A binder at this site must cover a nonpolar patch spread across several helices while accommodating the charged side chains around it, and burying the one must not strand the others without water or a partner. The target is TOG array regulator of axonemal microtubules protein 1-like, from Euteleostomi, and the sequence used may represent a single domain. All structures and effects on binding described here are computed, not measured.

The target sequence is: MDQELDTTVKVLLHKAGESNTFIREDVDKALRAMVSHVTPARAIVSLINGGQSHLHIAVRRCTAQHLSDVVEFMEPERILSGTKDMADRILPAAAKFAQDSSQETR

The starting design, a 64-residue minibinder, is: SEESDLKKYSIRFAINVVLAFSKSKDPKVQKLVKDLTKALIKKMEDFPGDGDDELLEFLKKILN

In silico complex, binder last:
């Protein structure tokens, strides 16, 4: 039932690659609303799966923006008490985004 | 621009993750945090911004 989150996130992130600023703003609002209705861990995994390696820079920007927001609003106790699997997923993803430069994607 | 926004949010994501995991007692997590912190410091030093000095000092203390 919640399996559709990954699909919906991928569709929304694909739309973020549109050049129209109006569409990008609507995508951001939809993503924010959707991720607020699931657990932070689920939102983070779906965003990483859907957007981290995307070739389009606007999709990676959208992904990074929403990832940063989700982590910012998480309770630290929920993150540390979750699972080691979350650390193994989140920390490498953050490092990859921090190393992401336009030179690698030119 | 999307390029500058990507850099901004990538840095912010990394900062938030470092803060969230910095108190972990798991040695594997501690190593991952240190690796991320090194990448973050390098990125911030390559692209300096206002107010970064206090944050950079904090991040460098995490490596110790």
């Amino acid at each position: 039932m919640d399996q559709e989150l990954d699909t919906t996130v991928k569709v929304l992130l694909h739309k973020a690659g549109e050049s129209n600023t109006f569409i990008r703003e609507d995508v951001d609002k939809a993503l924010r609303a959707m991720v607020s209705h699931v657990t932070p861990a689920r939102a983070i995994v779906s965003l990483i799966n859907g957007g981290q390696s995307h070739l389009h820079i606007a999709v990676r920007r959208c992904t990074a923006q929403h990832l940063s927001d989700v982590v910012e609003f998480m309770e630290p106790e929920r993150i540390l008490s979750g699972t080691k699997d979350m650390a193994d997923r989140i920390l490498p993803a953050a490092a990859k985004f921090a190393q992401d430069s336009s030179q690698e994607t030119r | 621009s999307e390029e500058s926004d990507l850099k901004k949010y990538s840095i912010r994501f990394a900062i938030n993750v470092v803060l969230a995991f910095s108190k972990s007692k798991d040695p594997k997590v501690q190593k991952l945090v240190k690796d991320l912190t090194k990448a973050l410091i390098k990125k911030m030093e390559d692209f300096p911004g206002d107010g970064d000095d206090e944050l950079l000092e904090f991040l460098k203390k995490i490596l110790n």

Its first helix runs from the target's Arg24 and Arg61, past Phe97, to Ile90 and Leu91, while its second helix lies mainly against Leu91. Each variant carries mutations in the binder and is compared with the parent, the best design up to that point.

The predicted ranking of Arg12Met+Ala39Gly places it level with the parent, which is retained. In the first helix, Met12 only grazes the target's Ser68, on which the arginine rests. In the second, Gly39 gives up a marginal contact with the target's Gln99. Neither original side chain appears to contribute much at this stage.

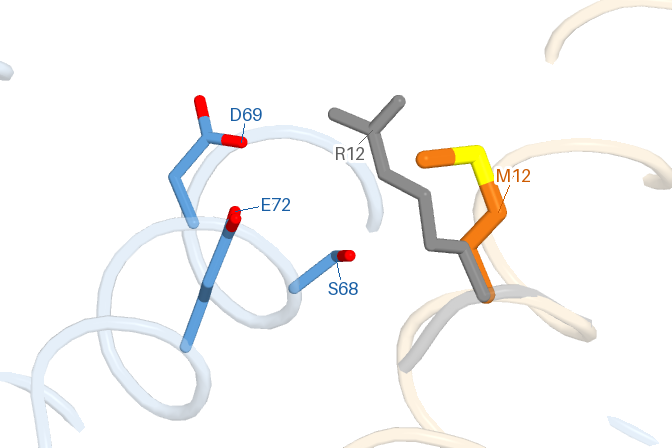
Arg12Met beside the target's Ser68, Asp69 and Glu72, with the old side chain in gray, the new one in orange and target residues in blue. In every panel, a dashed line is a polar contact in that particular model; a bond that most other predictions lack is treated as absent in the text.

According to the structural model, Ser10Tyr+Arg12Asp decreases binding, and the parent stands. Ser10, in the first helix, hydrogen bonds to the backbone of the target's Phe97; tyrosine extends this to the backbone of Ala94, Ala95 and Ala98. However, Asp12 largely withdraws from the target's Ser68, and the binder's Asn16 loses its hydrogen bond there. The ring may wedge the helix outward, or the aspartate may be ill suited to the target's acidic Asp69 and Glu72.

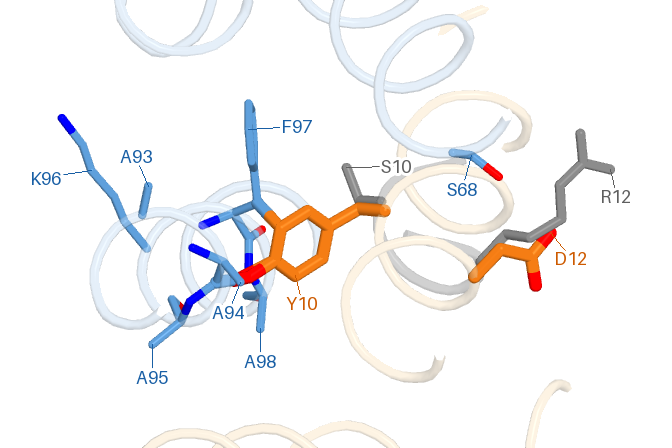
Ser10Tyr and Arg12Asp with the target's Ser68 and the stretch from Ala93 to Ala98.

Consider Leu6Tyr+Phe21Tyr. Predicted affinity is raised, and this variant becomes the parent. Tyr6 keeps the leucine's contacts with the target's Ile57, Arg60, Arg61 and Phe97, reaches Ala64, and hydrogen bonds to Asp100. Further along the first helix, Tyr21 stays against the target's Ala87 and Leu91 and adds hydrogen bonding to Thr83. Each tyrosine offers a nonpolar ring with a polar tip, which plausibly suits the edge of a hydrophobic patch, although their contributions cannot be separated here.

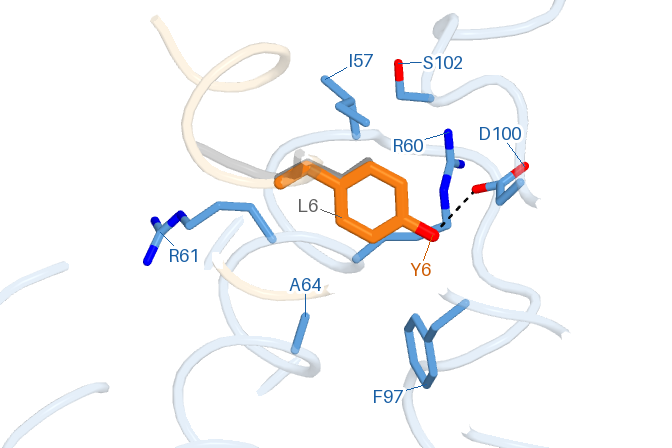
Leu6Tyr among the target's Ile57, Arg60, Arg61, Ala64, Phe97 and Asp100.

If Asp5Phe+Asn16Asp is engineered into the binder, the target is expected to find it a looser partner, so neither mutation is kept. Phe5 lies against the target's Arg61 just as the aspartate does. Asp16 loses the asparagine's hydrogen bonds to the target's Ser68 and brings a negative charge close to Glu72. Replacing an amide donor with a repelled carboxylate is the likelier cause.

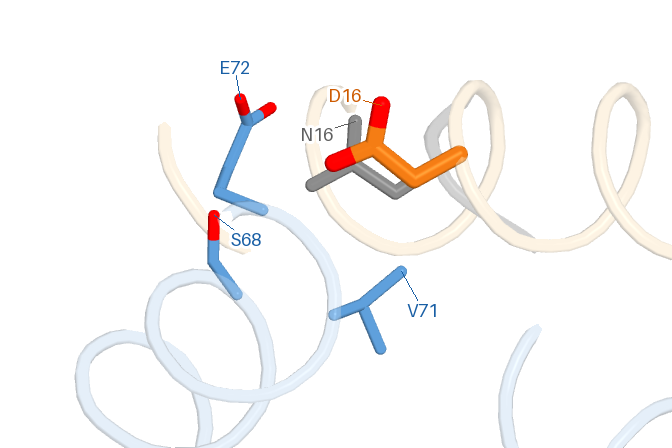
Asn16Asp beside the target's Ser68, Val71 and Glu72.

If Val29Ala+Leu36Ala is introduced, binding is predicted to weaken, and the parent remains. Both positions lie in the second helix. Residue 29 is at the fringe of the interface before and after, whereas Leu36 covers the target's Leu91, Ala94 and Ala95, and alanine reaches only Ala95. The loss probably reflects reduced burial of this nonpolar surface.

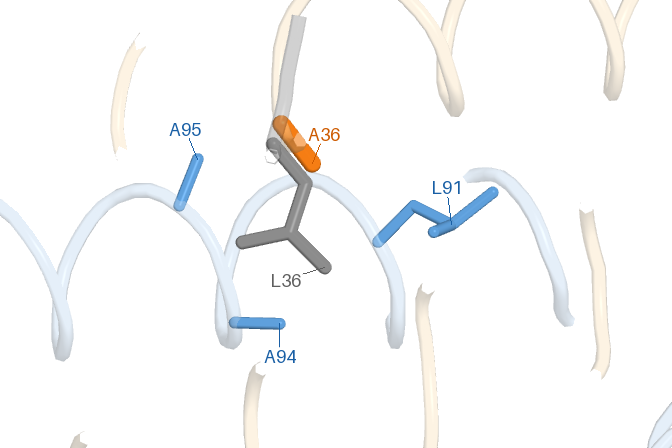
Leu36Ala facing the target's Leu91, Ala94 and Ala95.

Tyr6Glu+Val33Ile is flagged for a possible loss of affinity in the model, and is set aside. Glu6 still meets the target's Ile57, Arg60 and Arg61, but forms no salt bridge and gives up Ala64, Phe97 and the hydrogen bond to Asp100. Ile33 touches the target's Leu91 as valine does. Despite the flanking arginines, position 6 seems to need a ring more than a charge.

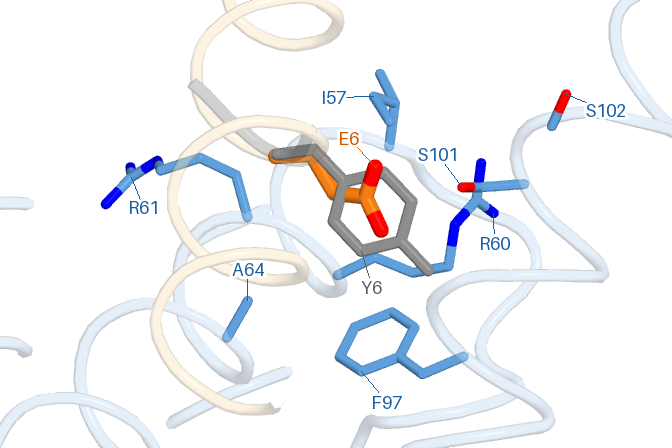
Tyr6Glu among the target's Ile57, Arg60, Arg61, Ala64 and Phe97.

The computed ranking puts Tyr9Ala+Leu32Gln level with the parent, which is unchanged. Ala9, in the first helix, releases the target's Arg61 but keeps Ala64 and Gln65, and the binder's Arg12 gains salt bridges to the target's Asp69 and Glu72. Gln32, in the second helix, retains the target's Leu91 but loses the leucine's contacts with Asp88 and Pro92. Both mutations may be neutral, or a gain may offset a loss.

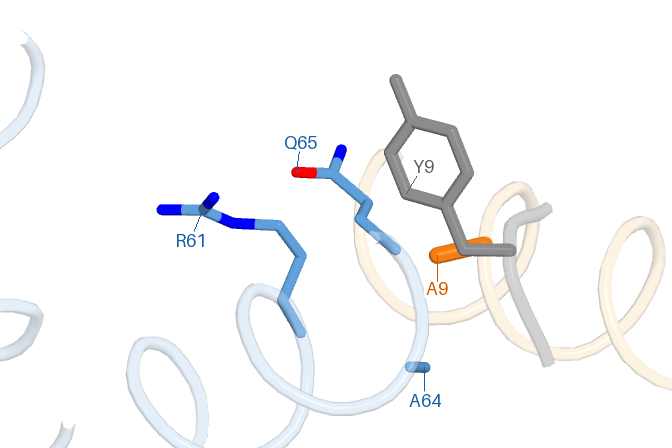
Tyr9Ala beside the target's Arg61, Ala64 and Gln65.

According to the model, Glu3Pro+Lys43Met leaves binding about the same, and is not carried forward. Glu3 only brushes the target's Ile57, and proline meets Thr105 instead. Met43, in the second helix, keeps the lysine's contact with the target's Ala98 and adds Ser102. Meanwhile the binder's Glu2 loses its salt bridge to the target's Arg24, so the peripheral contacts seem to be exchanged without net benefit.

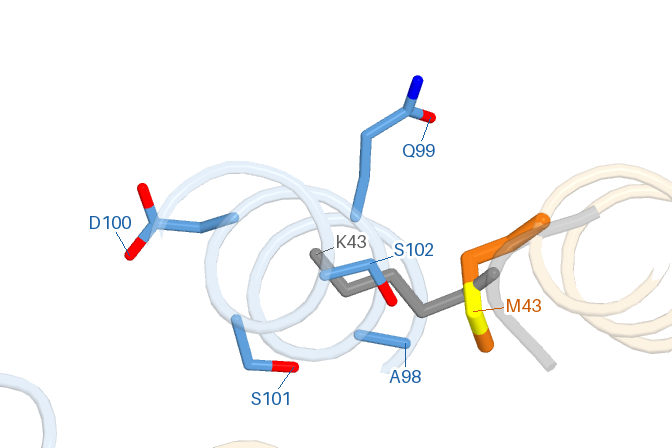
Lys43Met beside the target's residues from Ala98 to Ser102.

Consider Tyr9Ala+Val17Ala. Modelled affinity is raised, making this the new parent. Ala9 again releases the target's Arg61, and Ala17 only skims Ile90, Leu91 and Ala94, against which valine sits firmly. Yet the binder's Phe13 gains the target's Ile90 and Ala93, and the binder's Arg12 pairs with the target's Glu72. Smaller side chains one turn either side of Phe13 may let it settle more deeply. Tyr9Ala gives no net gain alongside Leu32Gln, so the benefit could come from Ala17, from retaining Leu32, or from the combination.

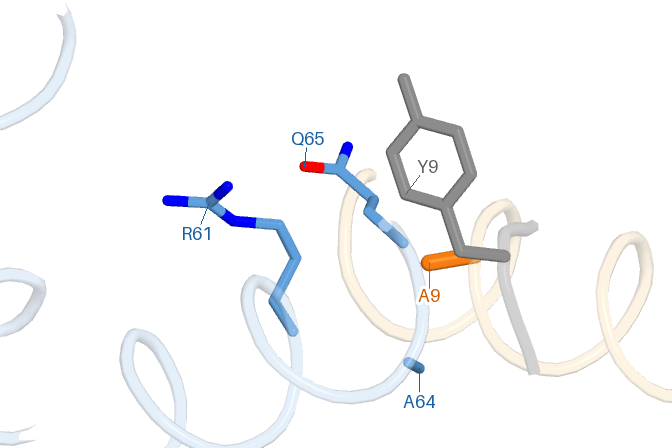
Tyr9Ala with the target's Arg61, Ala64 and Gln65.

If Glu3Pro+Lys7His is engineered in, the target is predicted to find the binder a tighter partner, and both mutations pass into the parent. Pro3 largely relinquishes the glutamate's contacts with the target's Ile57 and Ser102. Lys7 scarcely reaches that target's loop around Ser102, whereas His7 lies against Ser101 and hydrogen bonds to the Ser102 backbone. This compact polar ring is the more plausible source of the gain, since Glu3Pro brings none alongside Lys43Met, but it is not tested alone.

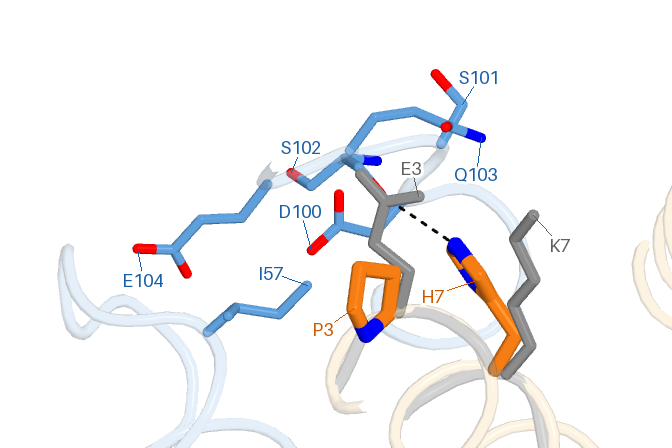
Glu3Pro and Lys7His beside the target's Ile57 and the stretch from Asp100 to Glu104.

If Ser10Gly+Ala39Ser is introduced, binding is expected to weaken sharply, and the parent is kept. Gly10 loses the serine's firm contact with the target's Phe97, and the binder's Glu2, Asp5 and Tyr6 also shed contacts. Ser39 leaves the target's Gln99, but glycine is tolerated at that position earlier, so suspicion falls on position 10. Glycine there may both leave a gap and loosen the helix.

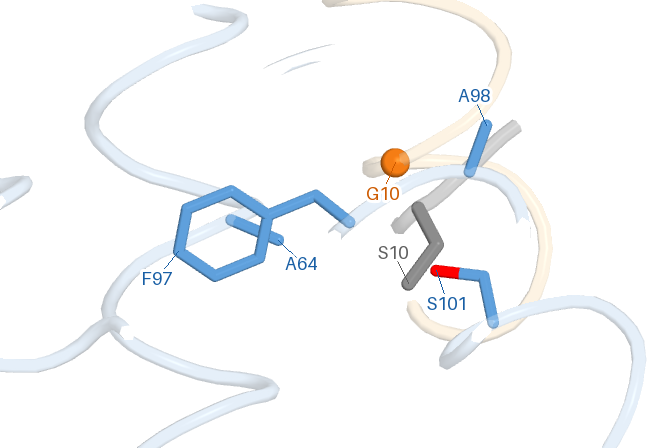
Ser10Gly among the target's Ala64, Phe97, Ala98 and Ser101.

Val29Ile+Asp46Lys is flagged as probably neutral for predicted affinity, and is not adopted. Ile29 meets the target's Ala87 just as valine does. Asp46, in the second helix, has no lasting contact, and lysine merely approaches the target's Ser101. Neither the extra carbon nor the reversed charge seems to find anything to engage.

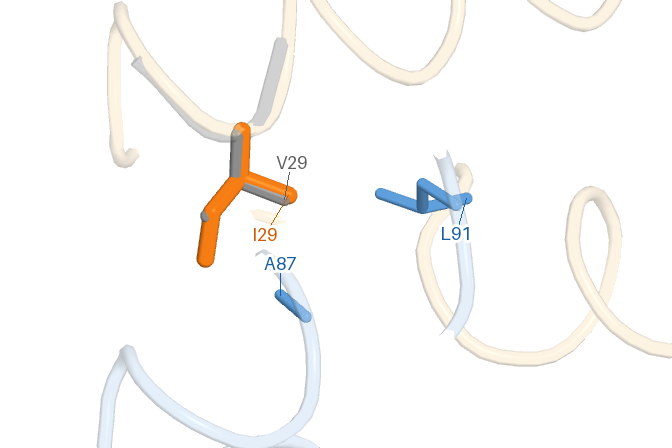
Val29Ile beside the target's Ala87 and Leu91.

The predicted ranking places Ser10Leu+Ala20Pro far below the parent, which stands. In the parent, Ser10 and Ala20 rest on the target's Phe97 and Ile79, respectively. The variant cannot be placed reliably on the target, so contacts offer no explanation. On general grounds, leucine may crowd a tight space, and proline, lacking a backbone hydrogen bond donor, may break the first helix.

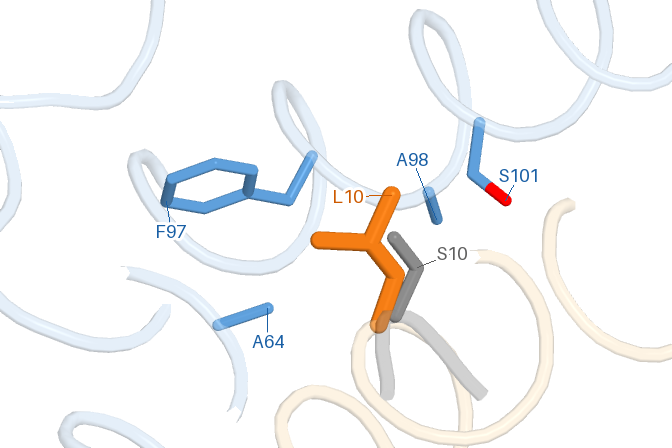
Ser10Leu with the target's Ala64, Phe97, Ala98 and Ser101.

According to the structural model, Tyr6Leu+Ala9Tyr, which restores both starting residues, decreases binding; the parent is retained. Leu6 preserves the nonpolar contacts but cannot hydrogen bond to the target's Asp100. Tyr9 reaches only the target's Ala64 and Gln65, as alanine does, while the binder's Arg12 loses its salt bridge to the target's Glu72. This is consistent with a useful hydroxyl at position 6 and unproductive bulk at position 9.

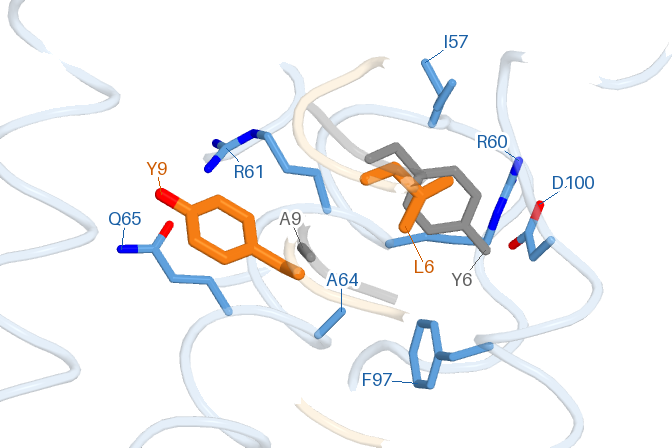
Tyr6Leu and Ala9Tyr with the target's Ile57, Arg60, Arg61, Ala64, Gln65, Phe97 and Asp100.

Consider Glu2Tyr+Ala17Leu. Computed affinity is lowered, and neither mutation is kept. At the start of the first helix, Tyr2 replaces salt bridges to the target's Arg24 and Arg61 with ring contacts and a hydrogen bond to Arg24. Leu17 presses against the target's Val71, Ile90 and Leu91, but the binder's Phe13 loses the target's Ala93, and the binder's Asn16 loses its bond to the target's Ser68 backbone. Lost charge pairing, renewed crowding or both may be responsible.

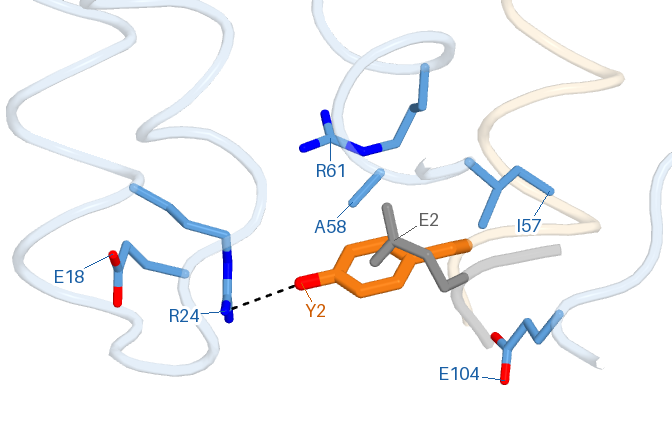
Glu2Tyr among the target's Arg24, Ile57, Ala58 and Arg61.

If Lys28His+Ala39Pro is engineered in, the target is expected to find an essentially unchanged partner, so the parent remains. In the second helix, His28 exchanges the lysine's salt bridge to the target's Asp88 for a hydrogen bond and also touches Lys84. Pro39 loses the target's Gln99. One polar interaction apparently substitutes for another, and the contact at position 39 again seems dispensable.

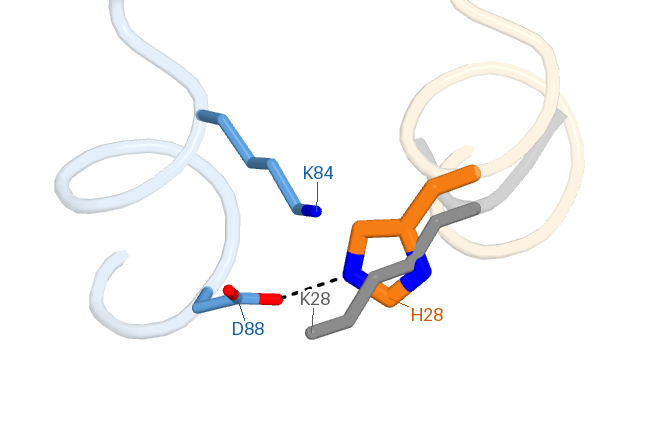
Lys28His beside the target's Lys84 and Asp88.

If Tyr6Ile+Ser10Tyr is introduced, binding is predicted to weaken greatly, and the variant is rejected. The binder shifts on the target. Ile6 keeps only the target's Arg61, losing Ile57, Arg60, Phe97 and Asp100, while Tyr10 lies against Ala64 and Phe97. A bulky residue at position 10 may displace the helix just as the shorter side chain at position 6 weakens its hold.

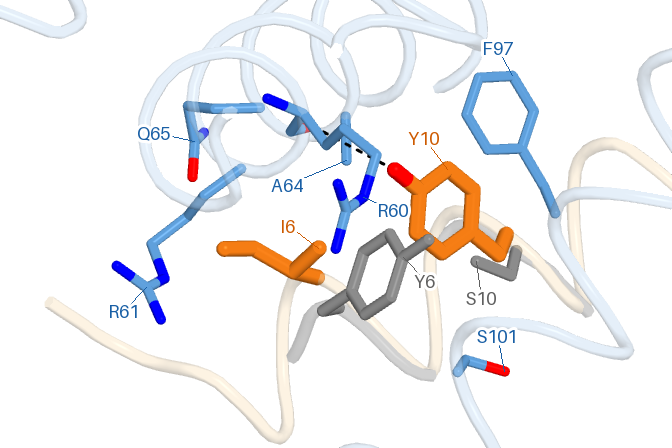
Tyr6Ile and Ser10Tyr with the target's Arg60, Arg61, Ala64 and Phe97, the old binder being laid onto the new pose.

The best design overall carries Glu3Pro+Leu6Tyr+Lys7His+Tyr9Ala+Val17Ala+Phe21Tyr. It is predicted to bind far better than the starting design, and its interface is modelled with confidence.

Its sequence is: SEPSDYHKASIRFAINAVLAYSKSKDPKVQKLVKDLTKALIKKMEDFPGDGDDELLEFLKKILN

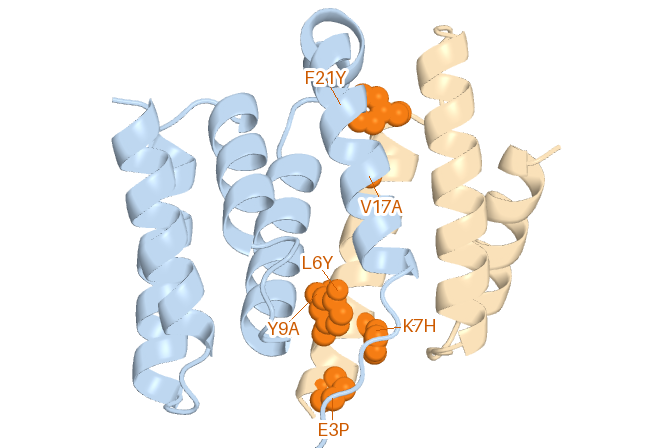
The whole final complex, with the target in pale blue, the binder in pale orange and the side chains that differ from the start as orange spheres.

The predictions favor a binder whose first helix sits close to the target, with large and small side chains interspersed. Tyrosine at position 6 spans the target's Ile57, Arg60, Arg61 and Phe97 and bonds to Asp100. The binder's Phe13 and Tyr21, never replaced once present, cover the target's nonpolar surface from Phe97 to Ile79. Between these rings, the predictions favor alanine at positions 9 and 17 and serine at position 10, where every variant with a larger or smaller residue fares worse. The second helix supplies aliphatic cover for the target's Leu91, notably through the binder's Leu36.

Around this core, the favored polar residues complement their surroundings in the target: Glu2 for Arg24 and Arg61, His7 for the Ser102 backbone, Arg12 for Asp69 and Glu72, and Asn16 for Ser68. Binder positions 28, 39 and 46 appear permissive. The predictions argue against acidic residues at positions 12 and 16, removing the ring at position 6, trimming Leu36, and placing glycine, proline or extra bulk where the first helix approaches the target most closely. Because the mutations come in pairs, each of these preferences is an inference.